# Mutants of a nanobody against a DUF2059 domain-containing protein from Flavobacterium

The target site poses a mixed chemical problem. Its helices and loops present a cluster of lysines, two glutamates, several serines, and a nonpolar patch of leucine and isoleucine. A binder has to cover the greasy patch, satisfy the polar groups around it, and avoid setting like charges against each other.

Every statement here about structure or binding comes from computed structure predictions, not from measurement.

Target sequence: MKKKLLIMSMLFGVFSFSNAQSIGDLTKSANSTASKAASAATNSFDVAGIANQVMGLLSPKLKLSESQKPLVNSLVNELLNKKKNILPTAVSDKAGYASKMTAIRDLFPAKMKKIIKPEQYTALLGLLPKSASSPSVLTKMLY

Starting nanobody sequence: QVQLQESGGGLVQAGGSLRLSCAASGNISSINYMGWYRQAPGKEREFVAAIFWDGMIVYADSVKGRFTISRDNAKNTVYLQMNSLKPEDTAVYYCASSSPDYWGQGTQVTVSS

Structure prediction before any mutation:
Amino acid sequence: MKKKLLIMSMLFGVFSFSNAQSIGDLTKSANSTASKAASAATNSFDVAGIANQVMGLLSPKLKLSESQKPLVNSLVNELLNKKKNILPTAVSDKAGYASKMTAIRDLFPAKMKKIIKPEQYTALLGLLPKSASSPSVLTKMLY
Amino acid sequence: QVQLQESGGGLVQAGGSLRLSCAASGNISSINYMGWYRQAPGKEREFVAAIFWDGMIVYADSVKGRFTISRDNAKNTVYLQMNSLKPEDTAVYYCASSSPDYWGQGTQVTVSS
Repeated sequence: MKKKLLIMSMLFGVFSFSNAQSIGDLTKSANSTASKAASAATNSFDVAGIANQVMGLLSPKLKLSESQKPLVNSLVNELLNKKKNILPTAVSDKAGYASKMTAIRDLFPAKMKKIIKPEQYTALLGLLPKSASSPSVLTKMLY
Repeated sequence: QVQLQESGGGLVQAGGSLRLSCAASGNISSINYMGWYRQAPGKEREFVAAIFWDGMIVYADSVKGRFTISRDNAKNTVYLQMNSLKPEDTAVYYCASSSPDYWGQGTQVTVSS
């Protein structure tokens, strides 16, 4: 029995991509479409561009020193790459994605606390987004 | 005040190894971490590795598994063992400490293909 596009219709609103054809295998077609959507989202996830935006916020707001800037940039890139590697699961395994993103949200302030001074850390806590709907550039890294 | 003195740079063929040293003197008890940074021509200075006073170690992704940072507390010296060197590792390597920032003068590492 061939898979149908009905499940692909449900996924249309996520990424607006390919119309694969079989109703007879809806579960397999939905997983394939979700996998392609997740791969497309991963491929469009601009680690370098988002890292520059994050550093454009953090460097002035925390008053990062010249030794802190490259180390924080390295941490930011590390976490964005971890998120990029998790993105393929964002639709097909929402609970697993949420769990792994919670780990990233905990890891970022913990590692920053070792790098920056206490007063800089207090400023960081004031910048952290509270939810996935927050309009902060940090939401792109942490949710 | 903290003074940092690098040594150990040089020319090496790809696949080779070098060991950098950074000797610290002065008020080193105030340092939170010491680390290695590098700057290739036409590029911004980038982080390589750091060792924190509590012994935590951080590496940039580009050097993990190839570089090892270590510390000899008796000599107040931090080392960077660089193995499996690639031409893209060619840079001036700087030792630095933080809070406040102190920088060494840099040591050239050149990896020929």

Numbering runs sequentially along each chain, not by an antibody scheme. In the starting model, the binder's Phe52 lay against the target's Lys114 and Ile115, its Asp54 formed a salt bridge with Lys114, and its Asp101 hydrogen-bonded to Ser65 and Ser67. Each mutant below was built on the baseline, meaning the best design so far.

## 1. Tyrosine in place of Val58, arginine in place of Ser99

In the mutant with tyrosine in place of Val58 and arginine in place of Ser99, the binder's hold on the target was predicted to be stronger. It became the baseline. Val58 had only grazed the target's Leu71, whereas Tyr58 lay against Ser74 and Leu75 and hydrogen-bonded to Glu78. Ser99 had touched Lys117; Arg99 covered Ile116 and Lys117, and its side chain hydrogen-bonded to the backbone of Lys114. The binder's Arg45 also gained a salt bridge with Glu66. Larger side chains with polar ends probably helped, but the two changes cannot be credited separately.

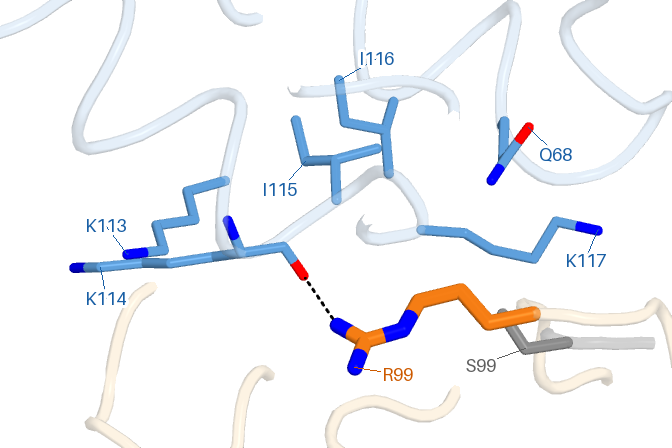
Arginine in place of Ser99 near the target's Lys114, Ile116 and Lys117, with the old side chain gray, the new one orange and target residues blue. Dashes in these pictures mark polar contacts in a single prediction; the description keeps to bonds found in a majority of the models.

## 2. Glutamine in place of Phe52, lysine in place of Tyr58

Annotation for glutamine in place of Phe52 with lysine in place of Tyr58: affinity-reducing by prediction, and strongly so. The baseline stayed. Phe52 had rested on Lys114 and Ile115, which Gln52 scarcely reached. Lys58 kept contact with Ser74 and exchanged the hydrogen bond to Glu78 for a salt bridge, but Leu75 was no longer covered. The likely cost was nonpolar contact, though the changes were not separated.

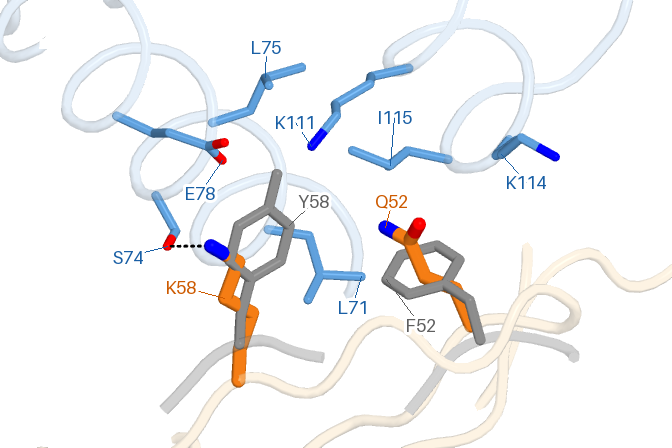
Glutamine in place of Phe52 and lysine in place of Tyr58, with the target's Ser74, Glu78, Lys114 and Ile115 among the residues drawn.

## 3. Leucine in place of Phe52, asparagine in place of Asp101

If leucine replaced Phe52 and asparagine replaced Asp101, binding to the target would probably be badly compromised, according to the prediction. The baseline stayed. Phe52 had covered Lys114 and Ile115, and Asp101 had hydrogen-bonded to Ser65 and Ser67. The mutant's placement was too uncertain to read new contacts. Asparagine lacks aspartate's negative charge and leucine lacks an aromatic ring, but the contacts cannot show which mattered.

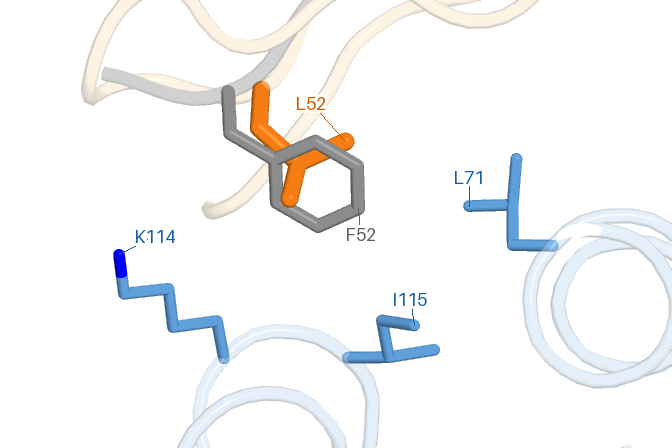
Leucine in place of Phe52, with the target's Leu71, Lys114 and Ile115.

## 4. Serine in place of Asp54, histidine in place of Asp101

Binding verdict for serine in place of Asp54 and histidine in place of Asp101: much worsened, by prediction. The baseline stayed. The binder was modelled in a different pose. Asp54 had held Lys114 through a salt bridge; Ser54 instead met the target's Ala48 and hydrogen-bonded to Asn52. His101 had no lasting contact where Asp101 had bonded to Ser65 and Ser67. Removing two negative charges near a lysine-rich site plausibly contributed, with the shares unknown.

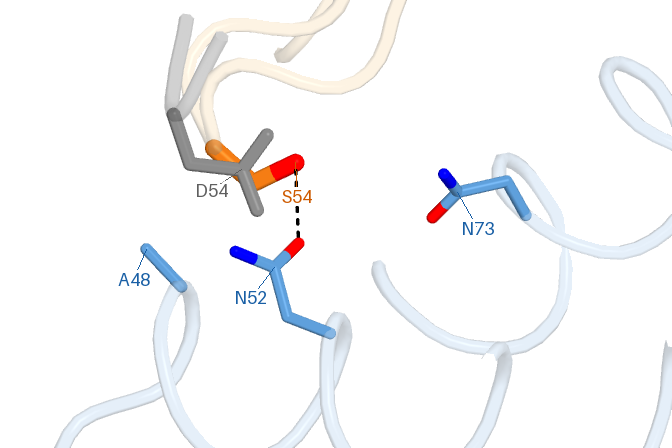
Serine in place of Asp54, with the old binder laid onto the new pose and the target's Ala48, Asn52 and Asn73 drawn.

## 5. Isoleucine in place of Tyr33

The binder with isoleucine in place of Tyr33 was predicted to bind the target more avidly than the baseline, and it became the new one. Both side chains lay against Leu71. With Ile33, the binder's Trp53 gained contact with Lys114 and Ser98 regained a hydrogen bond to Ser67, while Asn32 lost its bond to the backbone of Lys114. A compact, wholly nonpolar side chain may simply suit Leu71 better.

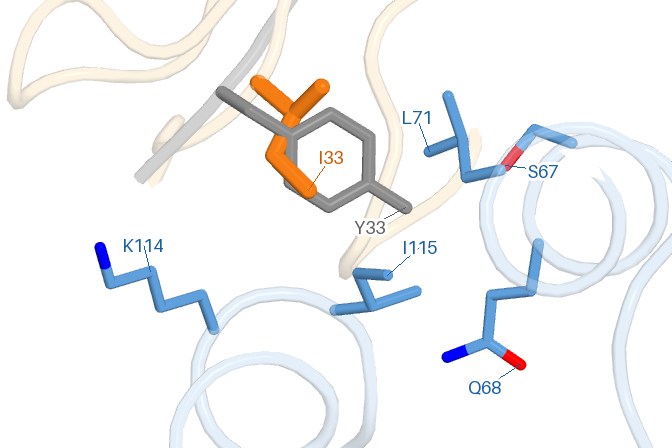
Isoleucine in place of Tyr33, with the target's Leu71, Lys114 and Ile115 among the residues drawn.

## 6. Histidine in place of Ser97, tyrosine in place of Arg99

In the mutant with histidine in place of Ser97 and tyrosine in place of Arg99, the binder's predicted hold on the target was far weaker. The baseline stayed. Arg99 had hydrogen-bonded to the backbone of Lys113, Lys114 and Ile116 and covered Ile116 and Lys117; Tyr99 kept only Lys117. Ser97 had lightly touched Ser67, and His97 made no lasting contact. Arg45 and Ser98 also lost their bonds to Glu66 and Ser67. Tyrosine has fewer polar groups than arginine, a likely part of the loss.

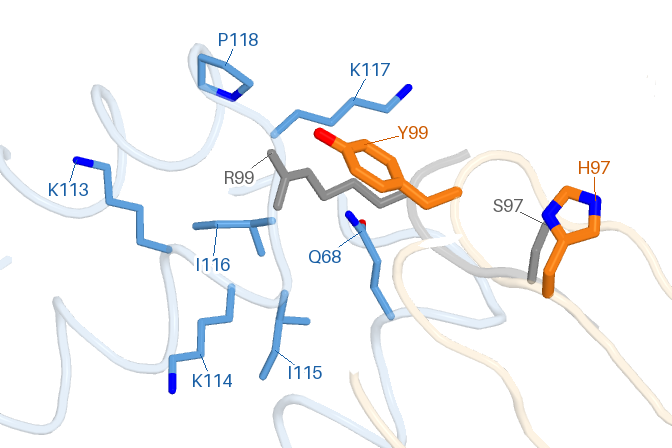
Histidine in place of Ser97 and tyrosine in place of Arg99, with the target's Lys113, Lys114, Ile116 and Lys117 among the residues drawn.

## 7. Isoleucine in place of Ser98, serine in place of Asp101

Annotation for isoleucine in place of Ser98 with serine in place of Asp101: affinity-reducing, by prediction. The baseline stayed. Ile98 gave up the hydrogen bond to Ser67 but spread over Ser67, Gln68 and Leu71. Ser101 only grazed Ser67, losing Asp101's bonds to Ser65 and Ser67. Arg45 also lost its salt bridge with Glu66. The extra nonpolar contact apparently did not repay the lost polar ones.

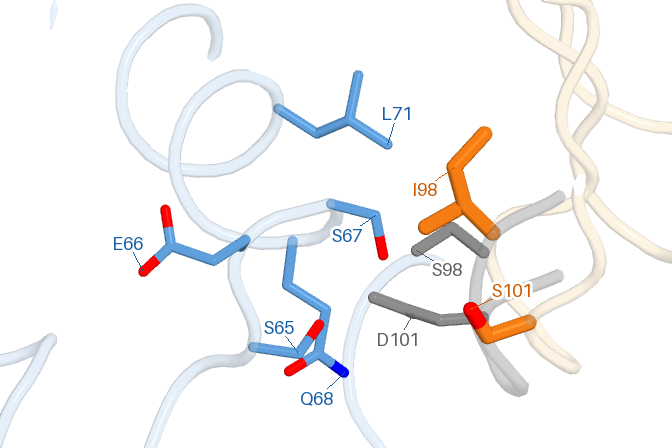
Isoleucine in place of Ser98 and serine in place of Asp101, with the target's Ser65, Ser67, Gln68 and Leu71 among the residues drawn.

## 8. Asparagine in place of Asp54, alanine in place of Met56

If asparagine replaced Asp54 and alanine replaced Met56, binding to the target would probably be severely compromised, the prediction suggested. The baseline stayed. Asp54 had formed a salt bridge with Lys114, and Met56 had lain across Lys111 and Lys114. No trustworthy placement emerged for the mutant. Asparagine cannot form that salt bridge and alanine is much smaller, so either change could have contributed.

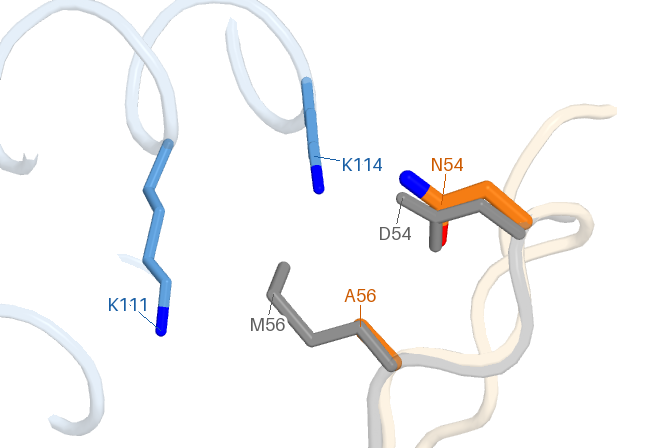
Asparagine in place of Asp54 and alanine in place of Met56, laid onto the earlier design's pose, with the target's Lys111 and Lys114.

## 9. Leucine in place of Asp101

Binding verdict for leucine in place of Asp101 in the binder: much worsened, by prediction. The baseline stayed. Asp101 had hydrogen-bonded to Ser65 and Ser67, including the backbone of Ser67; Leu101 merely brushed Ser67. The binder's Tyr37, Arg45 and Arg99 also lost contacts with Ser67, Glu66 and Lys117. With only one change made, the inference is fairly direct: a nonpolar side chain could not replace those hydrogen bonds.

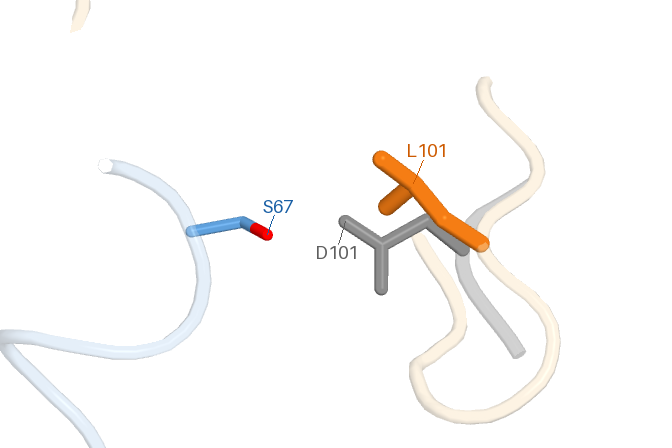
Leucine in place of Asp101, with the old binder laid onto the new pose and the target's Ser67 drawn.

## 10. Glutamine in place of Ala50, serine in place of Tyr58

The binder with glutamine in place of Ala50 and serine in place of Tyr58 was predicted to bind the target far less avidly than the baseline, which stayed. Ala50 had made only slight contact with Leu71, while Tyr58 had covered Ser74 and Leu75 and bonded to Glu78. The mutant's own contacts could not be read with confidence. Serine is too small to match tyrosine's coverage, but Gln50 may also have done harm.

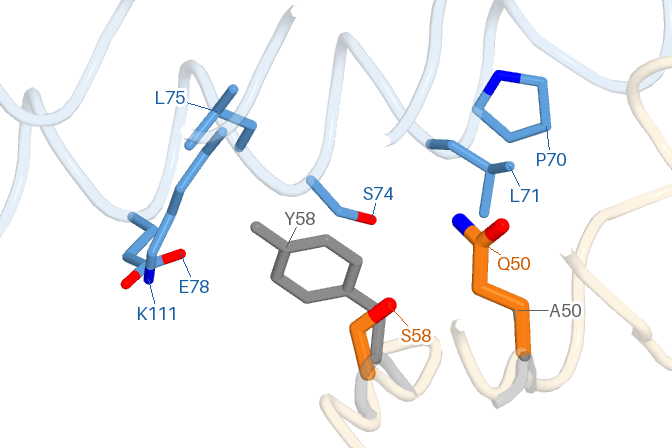
Glutamine in place of Ala50 and serine in place of Tyr58, laid onto the earlier design's pose, with the target's Leu71, Ser74, Leu75 and Glu78 among the residues drawn.

## 11. Histidine in place of Arg99

In the mutant with histidine in place of Arg99, the binder's hold on the target was predicted to be weaker. The baseline stayed. His99 still lay against Ile116 and Lys117 but lost arginine's hydrogen bonds to the backbone of Lys113, Lys114 and Ile116. Trp53 also let go of Lys114. This single change suggests that arginine's bonds mattered beyond the surface it covered.

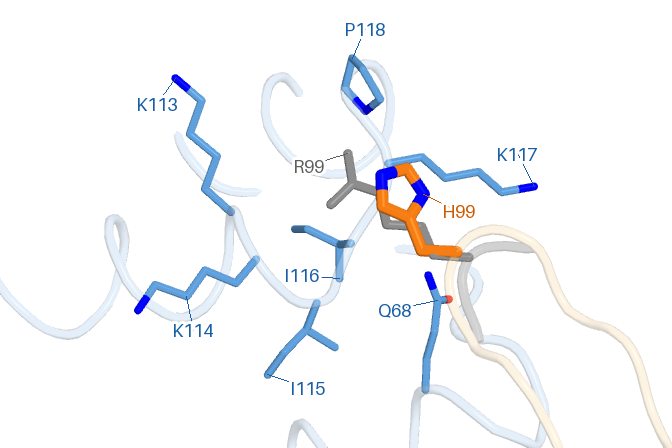
Histidine in place of Arg99, with the target's Lys113, Lys114, Ile116 and Lys117 among the residues drawn.

## 12. Aspartate in place of Arg99, leucine in place of Asp101

Annotation for aspartate in place of Arg99 with leucine in place of Asp101: strongly affinity-reducing, by prediction. The baseline stayed. The changes removed Arg99's backbone bonds and Asp101's bonds to the two serines, and no reliable placement showed what replaced them. Leu101 alone had already been predicted to be very costly, so the share due to Asp99 remains unknown.

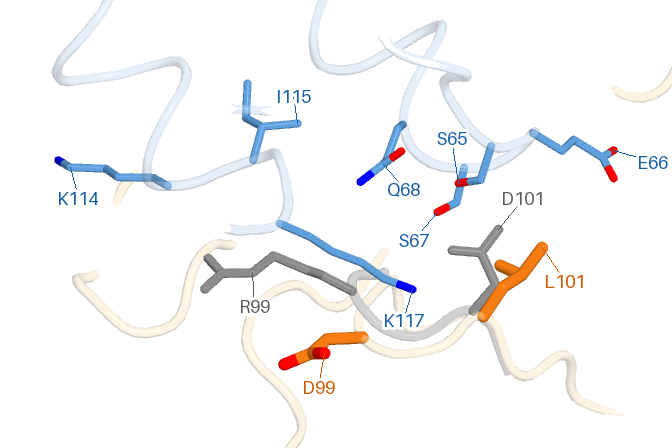
Aspartate in place of Arg99 and leucine in place of Asp101, laid onto the earlier design's pose, with the target's Ser65, Ser67, Lys114 and Lys117 among the residues drawn.

## 13. Tyrosine in place of Phe52, serine in place of Arg99

If tyrosine replaced Phe52 and serine replaced Arg99, binding to the target would probably be badly compromised, by prediction. The baseline stayed. Tyr52 kept Phe52's contacts with Lys114 and Ile115. Ser99 hydrogen-bonded to Gln68 and to the backbone of Ile115 and touched Lys117, but lost contact with Ile116. Serine's smaller size may have mattered; the contacts alone do not explain so large a drop.

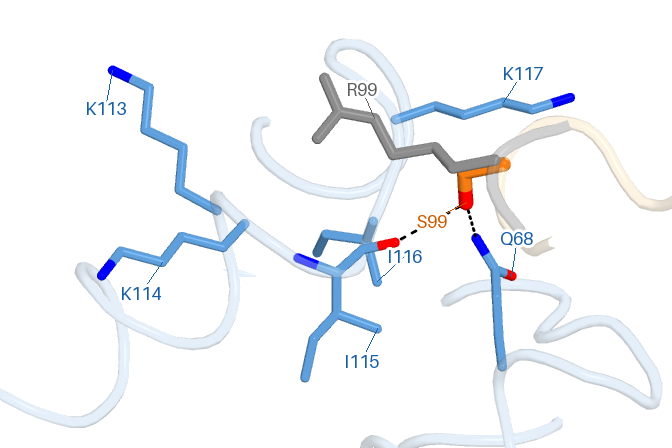
Serine in place of Arg99, with the target's Gln68, Ile115, Ile116 and Lys117 among the residues drawn.

## 14. Leucine in place of Ile57, valine in place of Tyr58

Binding verdict for leucine in place of Ile57 and valine in place of Tyr58: much worsened, by prediction. The baseline stayed. Position 57 had no lasting target contact before or after. Val58, the starting residue, lost everything Tyr58 had made with Ser74, Leu75 and Glu78. Arg45 lost its salt bridge with Glu66, and Met56 its contact with Lys111. Valine's small nonpolar side chain probably explains part of this.

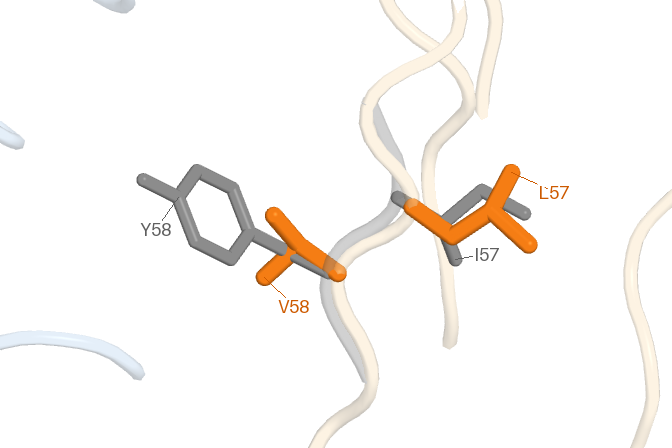
Leucine in place of Ile57 and valine in place of Tyr58, with the old binder laid onto the new pose and no target residue close enough to be drawn.

## 15. Phenylalanine in place of Tyr58, histidine in place of Ser98

The binder with phenylalanine in place of Tyr58 and histidine in place of Ser98 was predicted to bind the target far less avidly than the baseline, which stayed. Phe58 still covered Ser74 and Leu75 and touched Glu78, but without the hydrogen bond. His98 swapped its bond to Ser67 for contact with Leu71 and Ile115. Arg45 lost its salt bridge with Glu66. Lost polar contacts are the likely theme, with the two changes unseparated.

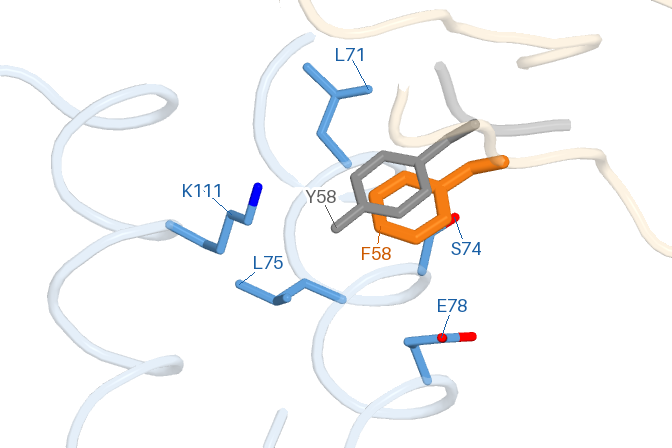
Phenylalanine in place of Tyr58, with the target's Ser74, Leu75 and Glu78 among the residues drawn.

## 16. Aspartate in place of Tyr58

In the mutant with aspartate in place of Tyr58, the binder's predicted hold on the target was weaker. The baseline stayed. Asp58 hydrogen-bonded to Ser74 but lost Leu75 and Glu78. Phe47 also lost Leu71, while Phe52 and Asp54 lost contact with Lys114. Asn32 regained its bond to the backbone of Lys114. A small, negatively charged side chain probably suits a spot beside Glu78 poorly.

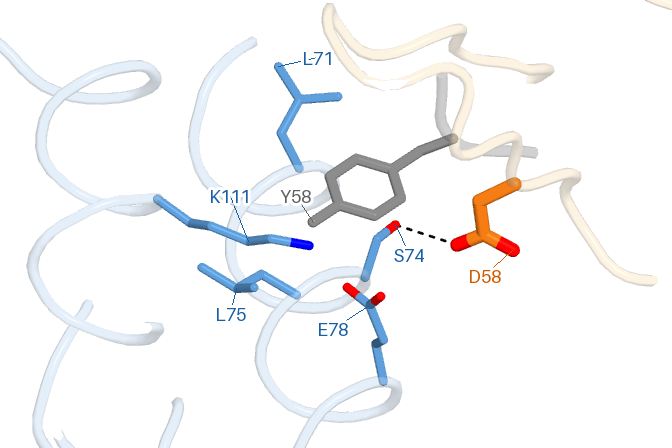
Aspartate in place of Tyr58, with the target's Ser74, Leu75 and Glu78 among the residues drawn.

## 17. Leucine in place of Ile33, threonine in place of Ser97

Annotation for leucine in place of Ile33 with threonine in place of Ser97: affinity-enhancing, by prediction. It became the baseline. Leu33 kept the contact with Leu71, and Thr97 hydrogen-bonded to Ser67 through its own backbone. Asn32 regained its bond to the backbone of Lys114. Ser98 gave up Ser67 for bonds to Gln68 and the backbone of Ile115, while Trp53 lost Lys114. The added hydrogen bonds may account for the gain, but the two changes were not separated.

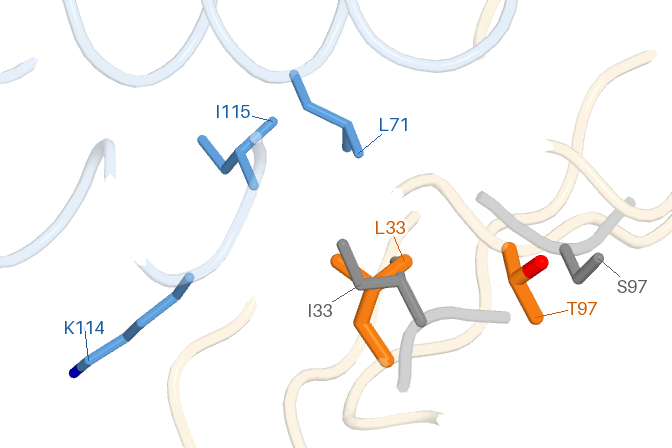
Leucine in place of Ile33 and threonine in place of Ser97, with the target's Leu71, Lys114 and Ile115.

## The final design

This last mutant was the best overall, with predicted binding far better than the start. It carried Leu33, Tyr58, Thr97 and Arg99.

Final nanobody sequence: QVQLQESGGGLVQAGGSLRLSCAASGNISSINLMGWYRQAPGKEREFVAAIFWDGMIYYADSVKGRFTISRDNAKNTVYLQMNSLKPEDTAVYYCATSRPDYWGQGTQVTVSS

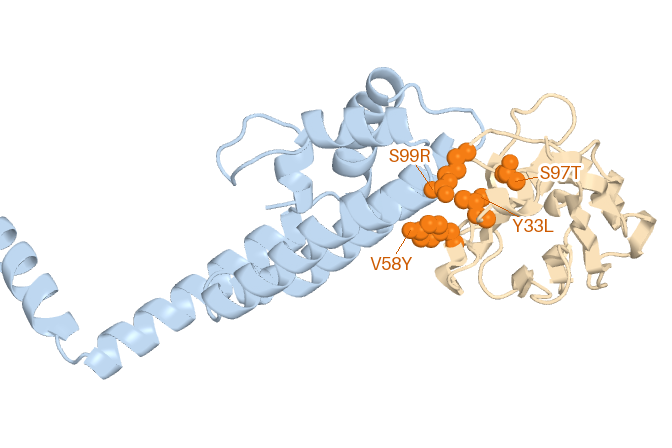
The whole final complex, with the target pale blue, the binder pale orange, and the side chains that differ from the start shown as orange spheres.

## What this target wants from a binder

The predictions favor a compact nonpolar side chain at position 33, against Leu71. Isoleucine alone improved on tyrosine there; leucine's edge over isoleucine is unproven, because Thr97 arrived with it.

At position 58 they favor tyrosine, which combines an aromatic surface for Ser74 and Leu75 with a hydrogen bond to Glu78. Aspartate alone was worse, and valine, lysine, serine and phenylalanine all lost in company with other changes.

At position 99 they favor arginine, which reaches the backbone of the lysine-rich stretch despite its like charge. Histidine alone was worse; tyrosine, serine and aspartate lost in pairs.

At position 101 aspartate looks hardest to replace, given its bonds to Ser65 and Ser67. Leucine alone was predicted to be very costly, and asparagine, histidine and serine fared no better than the baseline's aspartate in pairs.

The case is softer for keeping Phe52 over Lys114 and Ile115, Asp54 in its salt bridge with Lys114, Met56 by the lysines, and Ser98 for its hydrogen bonds, since changes there were only tried in pairs. Arg45, which pairs with Glu66, was never changed itself.

What to avoid, on these predictions, is a nonpolar side chain at 101, a negative charge at 58, and trading arginine at 99 for something that covers the surface but loses its backbone bonds.